# Mutating a nanobody against small ribosomal subunit protein uS8c

The target is small ribosomal subunit protein uS8c from Spermatophyta: MDTIANLITSIRNAYIVDKKIVRVTATRTNENIGRILLQEGFIKSIREHKDGQKSFLIFTLKYRKKKEKRITLKRISKPGRKIYSDFPNMPKVLGGMGIAIVSTSRGIMTDREARQKKIGGEILCYVW

The starting nanobody, numbered sequentially along its chain: AVQLQASGGGFVQPGGSLRLSCAASGFTFSSLAMGWFRQAPGKEREFVSAIWGTAGALYYADSVKGRFTISRDNSKNTVYLQMNSLRAEDTATYYCAASRTLTPYLREPRAYEYWGQGTQVTVSS

The predicted pose of the binder on its target:
Amino acid sequence: MDTIANLITSIRNAYIVDKKIVRVTATRTNENIGRILLQEGFIKSIREHKDGQKSFLIFTLKYRKKKEKRITLKRISKPGRKIYSDFPNMPKVLGGMGIAIVSTSRGIMTDREARQKKIGGEILCYVW
Amino acid sequence: AVQLQASGGGFVQPGGSLRLSCAASGFTFSSLAMGWFRQAPGKEREFVSAIWGTAGALYYADSVKGRFTISRDNSKNTVYLQMNSLRAEDTATYYCAASRTLTPYLREPRAYEYWGQGTQVTVSS
Repeated sequence: MDTIANLITSIRNAYIVDKKIVRVTATRTNENIGRILLQEGFIKSIREHKDGQKSFLIFTLKYRKKKEKRITLKRISKPGRKIYSDFPNMPKVLGGMGIAIVSTSRGIMTDREARQKKIGGEILCYVW
Repeated sequence: AVQLQASGGGFVQPGGSLRLSCAASGFTFSSLAMGWFRQAPGKEREFVSAIWGTAGALYYADSVKGRFTISRDNSKNTVYLQMNSLRAEDTATYYCAASRTLTPYLREPRAYEYWGQGTQVTVSS
């Protein structure tokens, strides 16, 4: 099961039906992606919710009157077709208005942080 | 009821070290924000350090970066603040704080739902 694809689909579907929150499985990957989305201002907050023995993350989505854009997430690297980039060639999303979320040997980070640390990695998704 | 118990304060000479502990009871917070703030007499409560999320992202105020280290022991529901190379300016009451919600304003007291009583740190000759 592709956890990143499920996360992206859950966020997209929540926006389509105007839901305020998204519930996803509390994995390290989902938390790290969520933390980046929060730090970059794409979502309002994250909290943990336990349901029996399982933990979930609740993302609070941003909604604003007029001109508020829904965030767009595009899966880049897929199981069976992984996409890598070194740091000099790390792409800028929309000339820097968006981000790339990258999995590196030092963790999941943005394209900007990866360039700053001079490390490459697997490009998981674009967000704009 | 959630309770935070800060301890480990005391008197120390400049250049000395102290280790603060903050034990939590009433819930497990392995995926929460946990932080340290301090307040000197006549000053506002200021951010010192935080450990954030299940991945344990670490944050430090510029004034303590390189001297203080935050860590967490989830088996004991406890967060530690190792304070090295202490200076007179570090004299304050140190408070631990926690939140069930991760927000972008983690360096502000309003981001935290639960607060401990505080422990005094005095750095003096």

None of these binders has been made or assayed, so all structures and binding effects are predictions.

## G53->L and L102->G

Binder G53 in CDR2 grazes target E31, while L102 in CDR3 rests against target I46 and shares a backbone hydrogen bond with it. What do G53->L and L102->G do together?

Predicted affinity falls sharply, so the starting nanobody remains the parent sequence. No reliable complex emerges. Crowding at 53 or lost hydrophobic contact at 102 could be responsible.

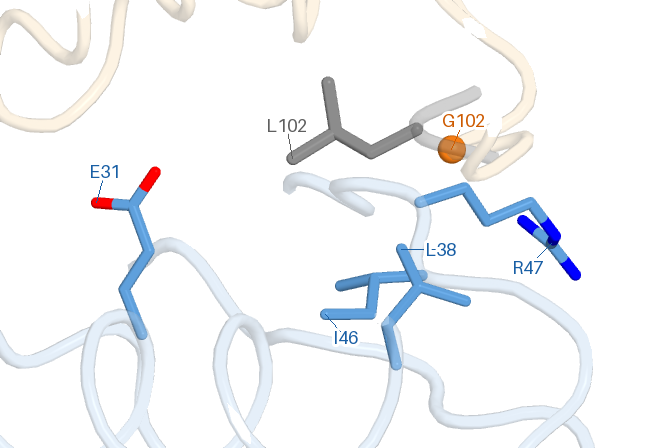
L102->G is overlaid on the parent pose, with the old side chain gray, the new one orange, and target E31, L38, I46 and R47 blue. Dashes in these pictures mark polar contacts in a single prediction; the description keeps to bonds found in a majority of the models.

## G53->E and A57->R

Binder A57 in CDR2 lies against target R35, and G53 skims target E31. How does a design with G53->E and A57->R fare?

It is predicted to bind far worse, and its placement is uncertain. Both mutations put a charge near a like charge on the target, so either may cause repulsion.

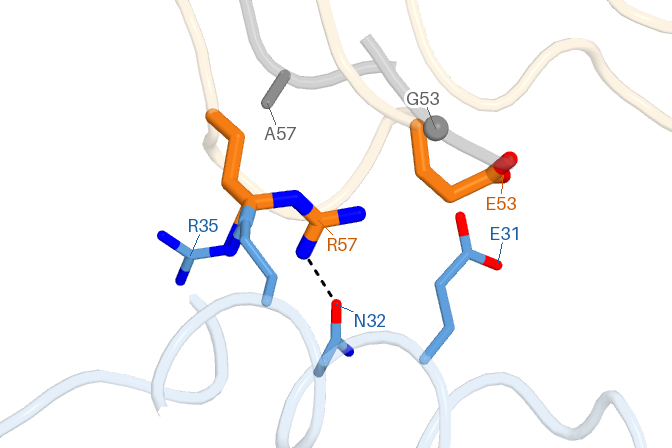
G53->E and A57->R appear with target E31, N32 and R35.

## L102->Q

What if L102->Q alone changes the binder side chain that meets target I46?

Predicted affinity drops steeply, with no dependable binding geometry. Glutamine can offer the same backbone bond, so its polar amide probably suits this greasy spot poorly.

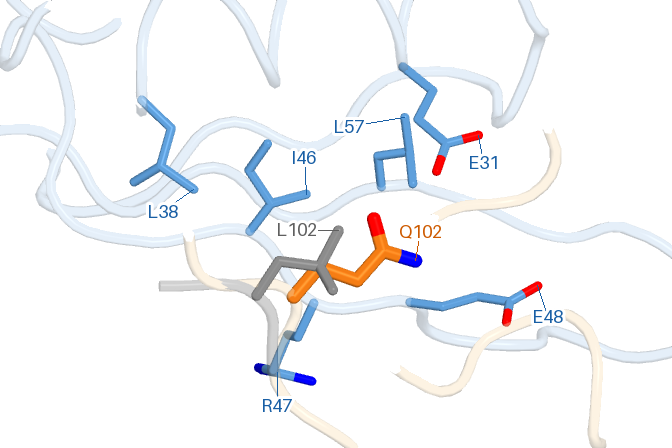
L102->Q is overlaid on the parent pose near target L38, I46 and R47.

## T103->S

Binder T103 in CDR3 only brushes target L38 and S45. Does trimming its methyl group with T103->S matter?

The design is predicted to bind worse and cannot be placed with confidence. Such light contacts hardly explain the loss, though threonine's branching may help shape the loop.

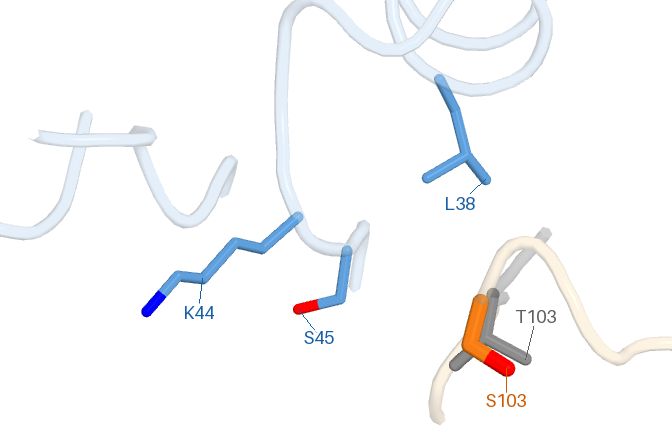
T103->S is shown with target L38, K44 and S45.

## L32->Y and A57->N

Binder L32 in CDR1 has no lasting target contact, and A57 leans on target R35. What follows from L32->Y with A57->N?

Predicted affinity rises, and this design becomes the parent sequence. N57 keeps the contact with target R35 and adds a hydrogen bond, while Y32 still has no steady partner. Binder W52 gains contact with target L57, and binder A55 with target R28 and E31, although binder S31 loses its hydrogen bond to target E48. An amide suits arginine's hydrogen-bond donors, but Y32 could also help indirectly, so neither mutation earns sole credit.

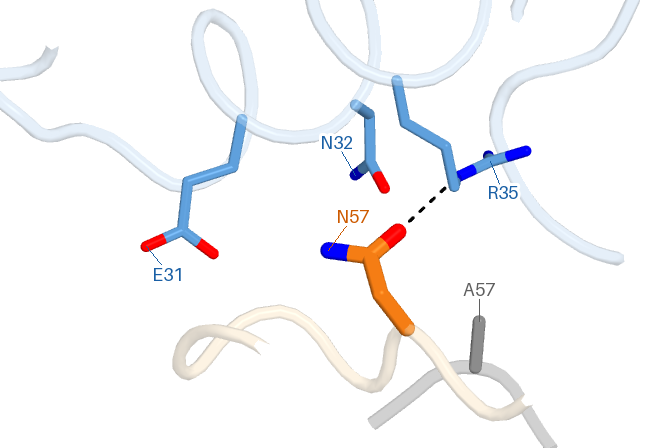
A57->N is shown with target E31, N32 and R35.

## L102->V

Binder L102 now touches target L38 and I46, retaining its backbone bond to I46. What does the shorter side chain of L102->V bring?

This design is predicted to bind better, and V102 joins the parent sequence. Valine preserves those interactions, while binder W52 trades contact with target L57 for target R35. A compact, branched hydrophobe may fit more neatly and favor the extended backbone that pairs with the target strand.

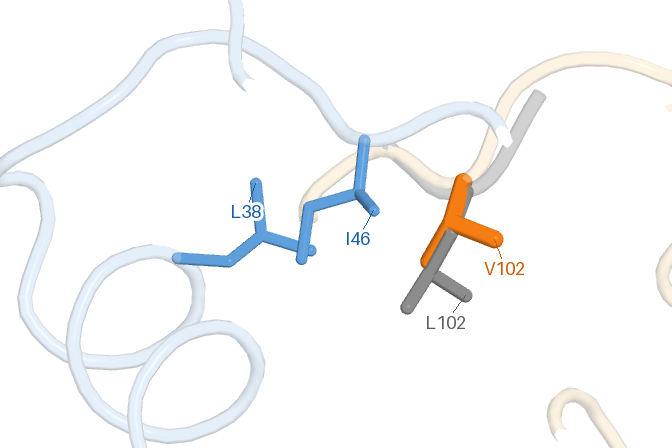
L102->V sits beside target L38 and I46.

## S31->Y and V102->R

Binder S31 in CDR1 lightly meets target E48 and K50, and V102 nestles against target L38 and I46. How do S31->Y and V102->R perform?

Predicted affinity falls a long way, and the complex is poorly defined. Arginine's charge probably mismatches the hydrophobic patch, though the tyrosine may contribute.

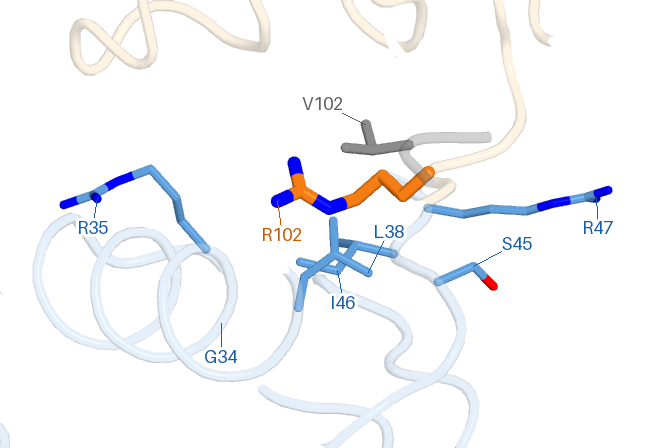
V102->R is overlaid on the parent pose near target R35, L38 and I46.

## S31->Y and A55->R

Binder A55 in CDR2 contacts target R28 and E31, with a backbone hydrogen bond to E31. What if A55->R accompanies S31->Y, near target E48 and K50?

The pair is predicted to bind much worse, with no trustworthy placement. The arginine may crowd or repel target R28, or tyrosine may be too large for binder position 31.

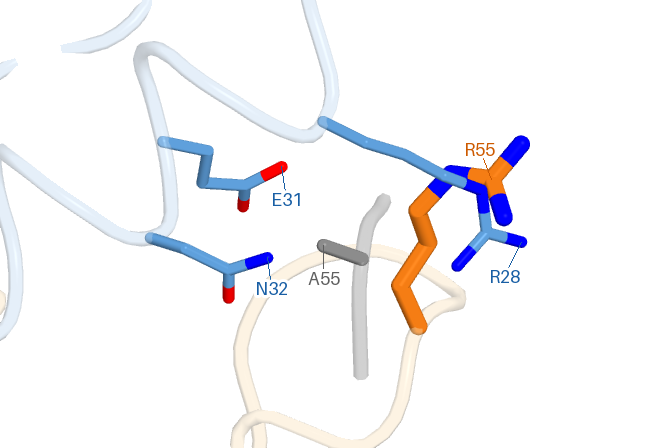
A55->R is overlaid on the parent pose near target R28, E31 and N32.

## S31->T

With binder S31 just reaching target E48 and K50, what does S31->T do?

Predicted affinity rises, and the parent sequence takes on T31. Threonine makes fuller contact with both target residues. Its added methyl group plausibly fills a small gap beside their side-chain stems.

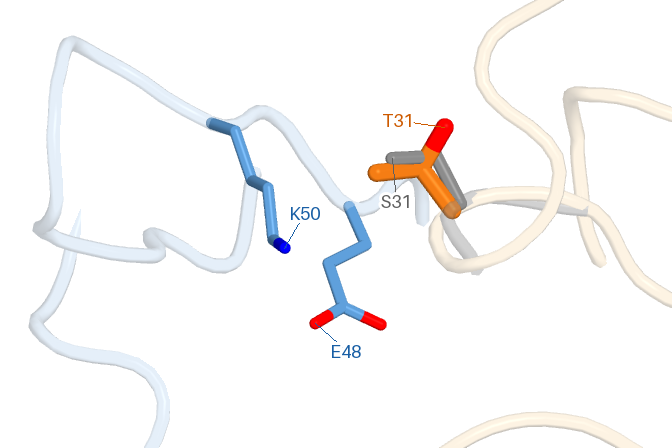
S31->T appears with target E48 and K50.

## T101->E

Binder T101 in CDR3 skirts target S45, I46 and R47. How does the negative charge of T101->E play out?

The design is predicted to bind far worse. E101 hydrogen-bonds to target S45 and lies against S45 and R47, but binder N57 loses a hydrogen bond to target E31. That loss and the cost of stripping water from a carboxylate may outweigh the gains, though the contacts do not clearly explain so large a drop.

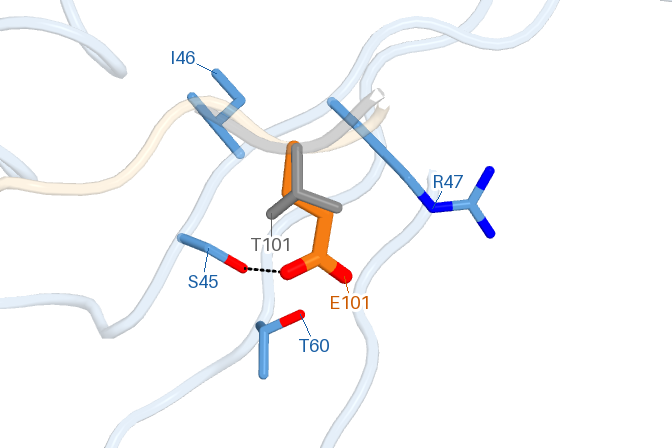
T101->E is shown with target S45, I46, R47 and T60.

## T101->E and Y105->R

Binder Y105 in CDR3 has no persistent target partner. What happens when Y105->R joins T101->E, at the edge of target S45, I46 and R47?

Predicted affinity falls heavily relative to the parent sequence, and no credible arrangement appears. Since T101->E is costly alone, the arginine's share is unclear.

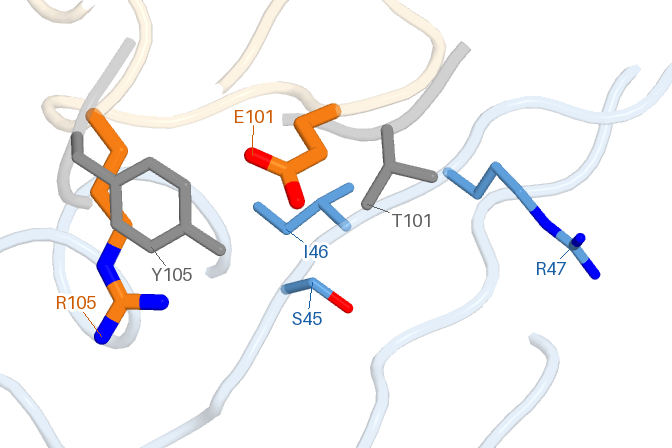
T101->E and Y105->R are overlaid on the parent pose near target S45, I46 and R47.

## G53->F and L58->I

In CDR2, binder G53 brushes target E31 and E48, while L58 makes no regular contact. What comes of G53->F with L58->I?

This design is predicted to bind much worse, with its position unresolved. The ring may crowd the loop, and isoleucine may alter the loop's support.

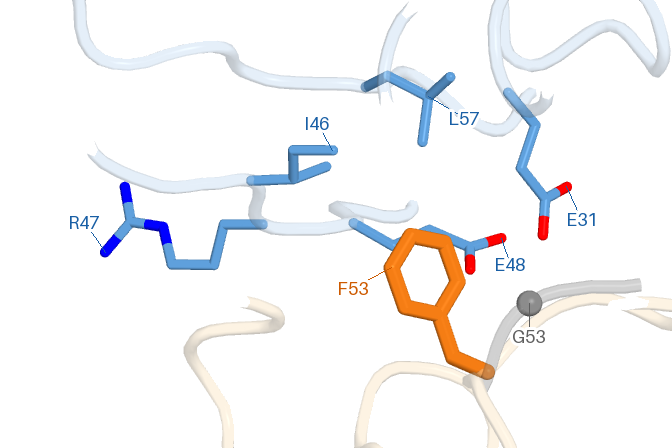
G53->F is overlaid on the parent pose near target E31, I46, E48 and L57.

## G53->F

What does G53->F do alone, replacing the binder glycine beside target E31 and E48?

Predicted affinity falls. The ring reaches target I46, R47, E48 and L57, but binder T54 and A55 lose their backbone hydrogen bonds to target E31, and A55 leaves target R28. Making room for the ring seems to pull CDR2 from more valuable interactions.

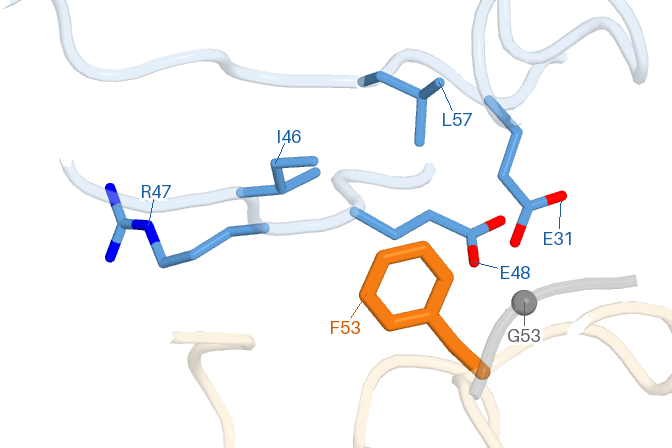
G53->F appears with target E31, I46, R47, E48 and L57.

## G53->F and T101->E

Binder G53 grazes target E31 and E48, and T101 grazes target S45 through R47. How do G53->F and T101->E combine?

The combination is predicted to bind worse than the parent sequence. F53 contacts target I46, R47 and E48, while E101 hydrogen-bonds to target S45 and forms a salt bridge with R47. CDR2 again loses its backbone bonds to target E31 and its contact with R28. The salt bridge may explain why the loss is milder than with T101->E alone.

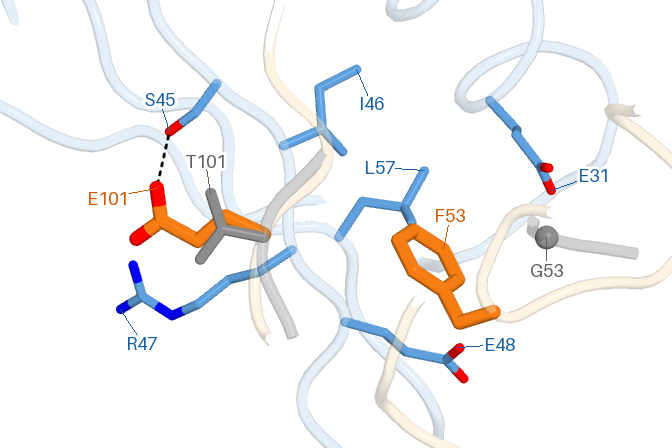
G53->F and T101->E are shown with target E31, S45, I46, R47 and E48.

## G56->A

Binder G56 in CDR2 has no sustained contact with the target. What is the effect of G56->A?

Predicted affinity plunges, leaving no reliable bound structure. Direct contacts offer no explanation, but the loop may need a backbone turn that glycine adopts more easily than alanine.

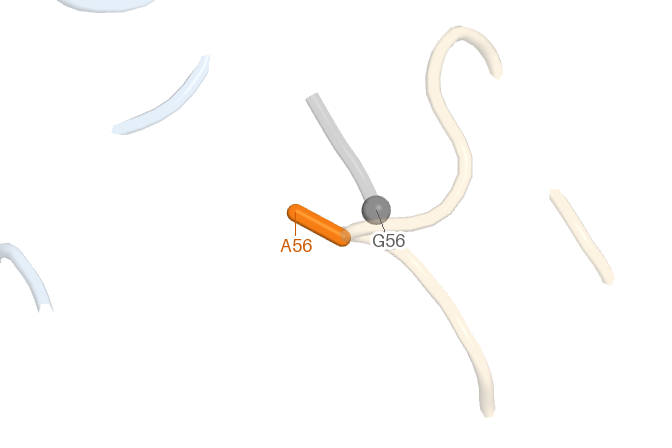
G56->A is overlaid on the parent pose, with no target residue near enough to draw.

## A55->G

Binder A55 rests on target R28 and E31, its backbone bonded to E31. What if A55->G removes its methyl group?

The design is predicted to bind far worse, and its orientation is uncertain. Glycine probably gives up a snug contact and loosens the loop around target E31.

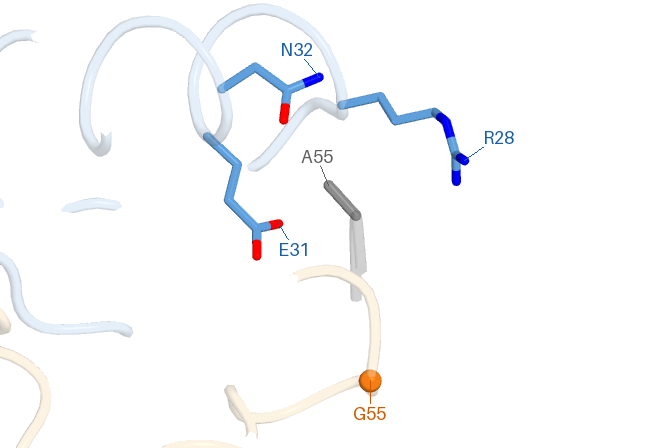
A55->G is overlaid on the parent pose near target R28, E31 and N32.

## S31->T, L32->Y, A57->N and L102->V together

The best design carries these four mutations: AVQLQASGGGFVQPGGSLRLSCAASGFTFSTYAMGWFRQAPGKEREFVSAIWGTAGNLYYADSVKGRFTISRDNSKNTVYLQMNSLRAEDTATYYCAASRTVTPYLREPRAYEYWGQGTQVTVSS

It is predicted to bind far better than the starting nanobody, with moderate confidence in the modelled interface.

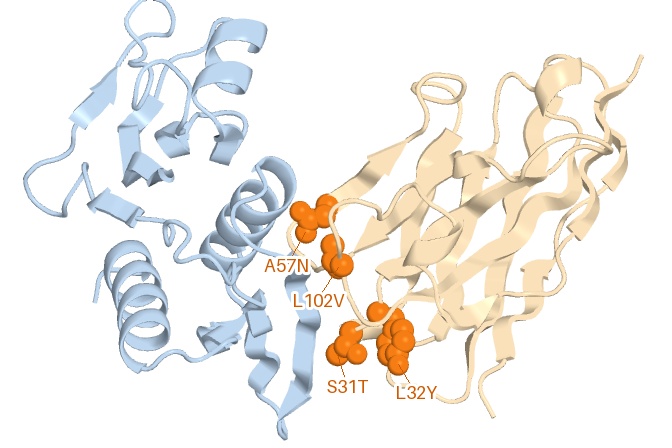
The final complex shows the target in pale blue and the binder in pale orange, with mutated side chains as orange spheres.

What does this target want from a binder?

In CDR3, the predictions favor a compact hydrophobe at 102, with valine the best tried, touching target L38 and I46 and pairing with the I46 backbone. Binder P104 also covers target L38, and binder R100 lies against target R47 despite their like charges.

In CDR2, they favor preserving the hydrogen bonds from T54 and A55 to target E31, with glycine at 53 and 56. The aromatic W52 spans target E31, R35 and I46, and the neutral, polar N57 bonds to target E31 and R35. In CDR1, a small branched threonine at 31 suits target E48 and K50.

The predictions argue against a polar residue at binder position 102, bulk at 53, glutamate at 101, and trimming A55 or T103. New contacts are not expected to pay off when they cost the hydrogen bonds to target E31.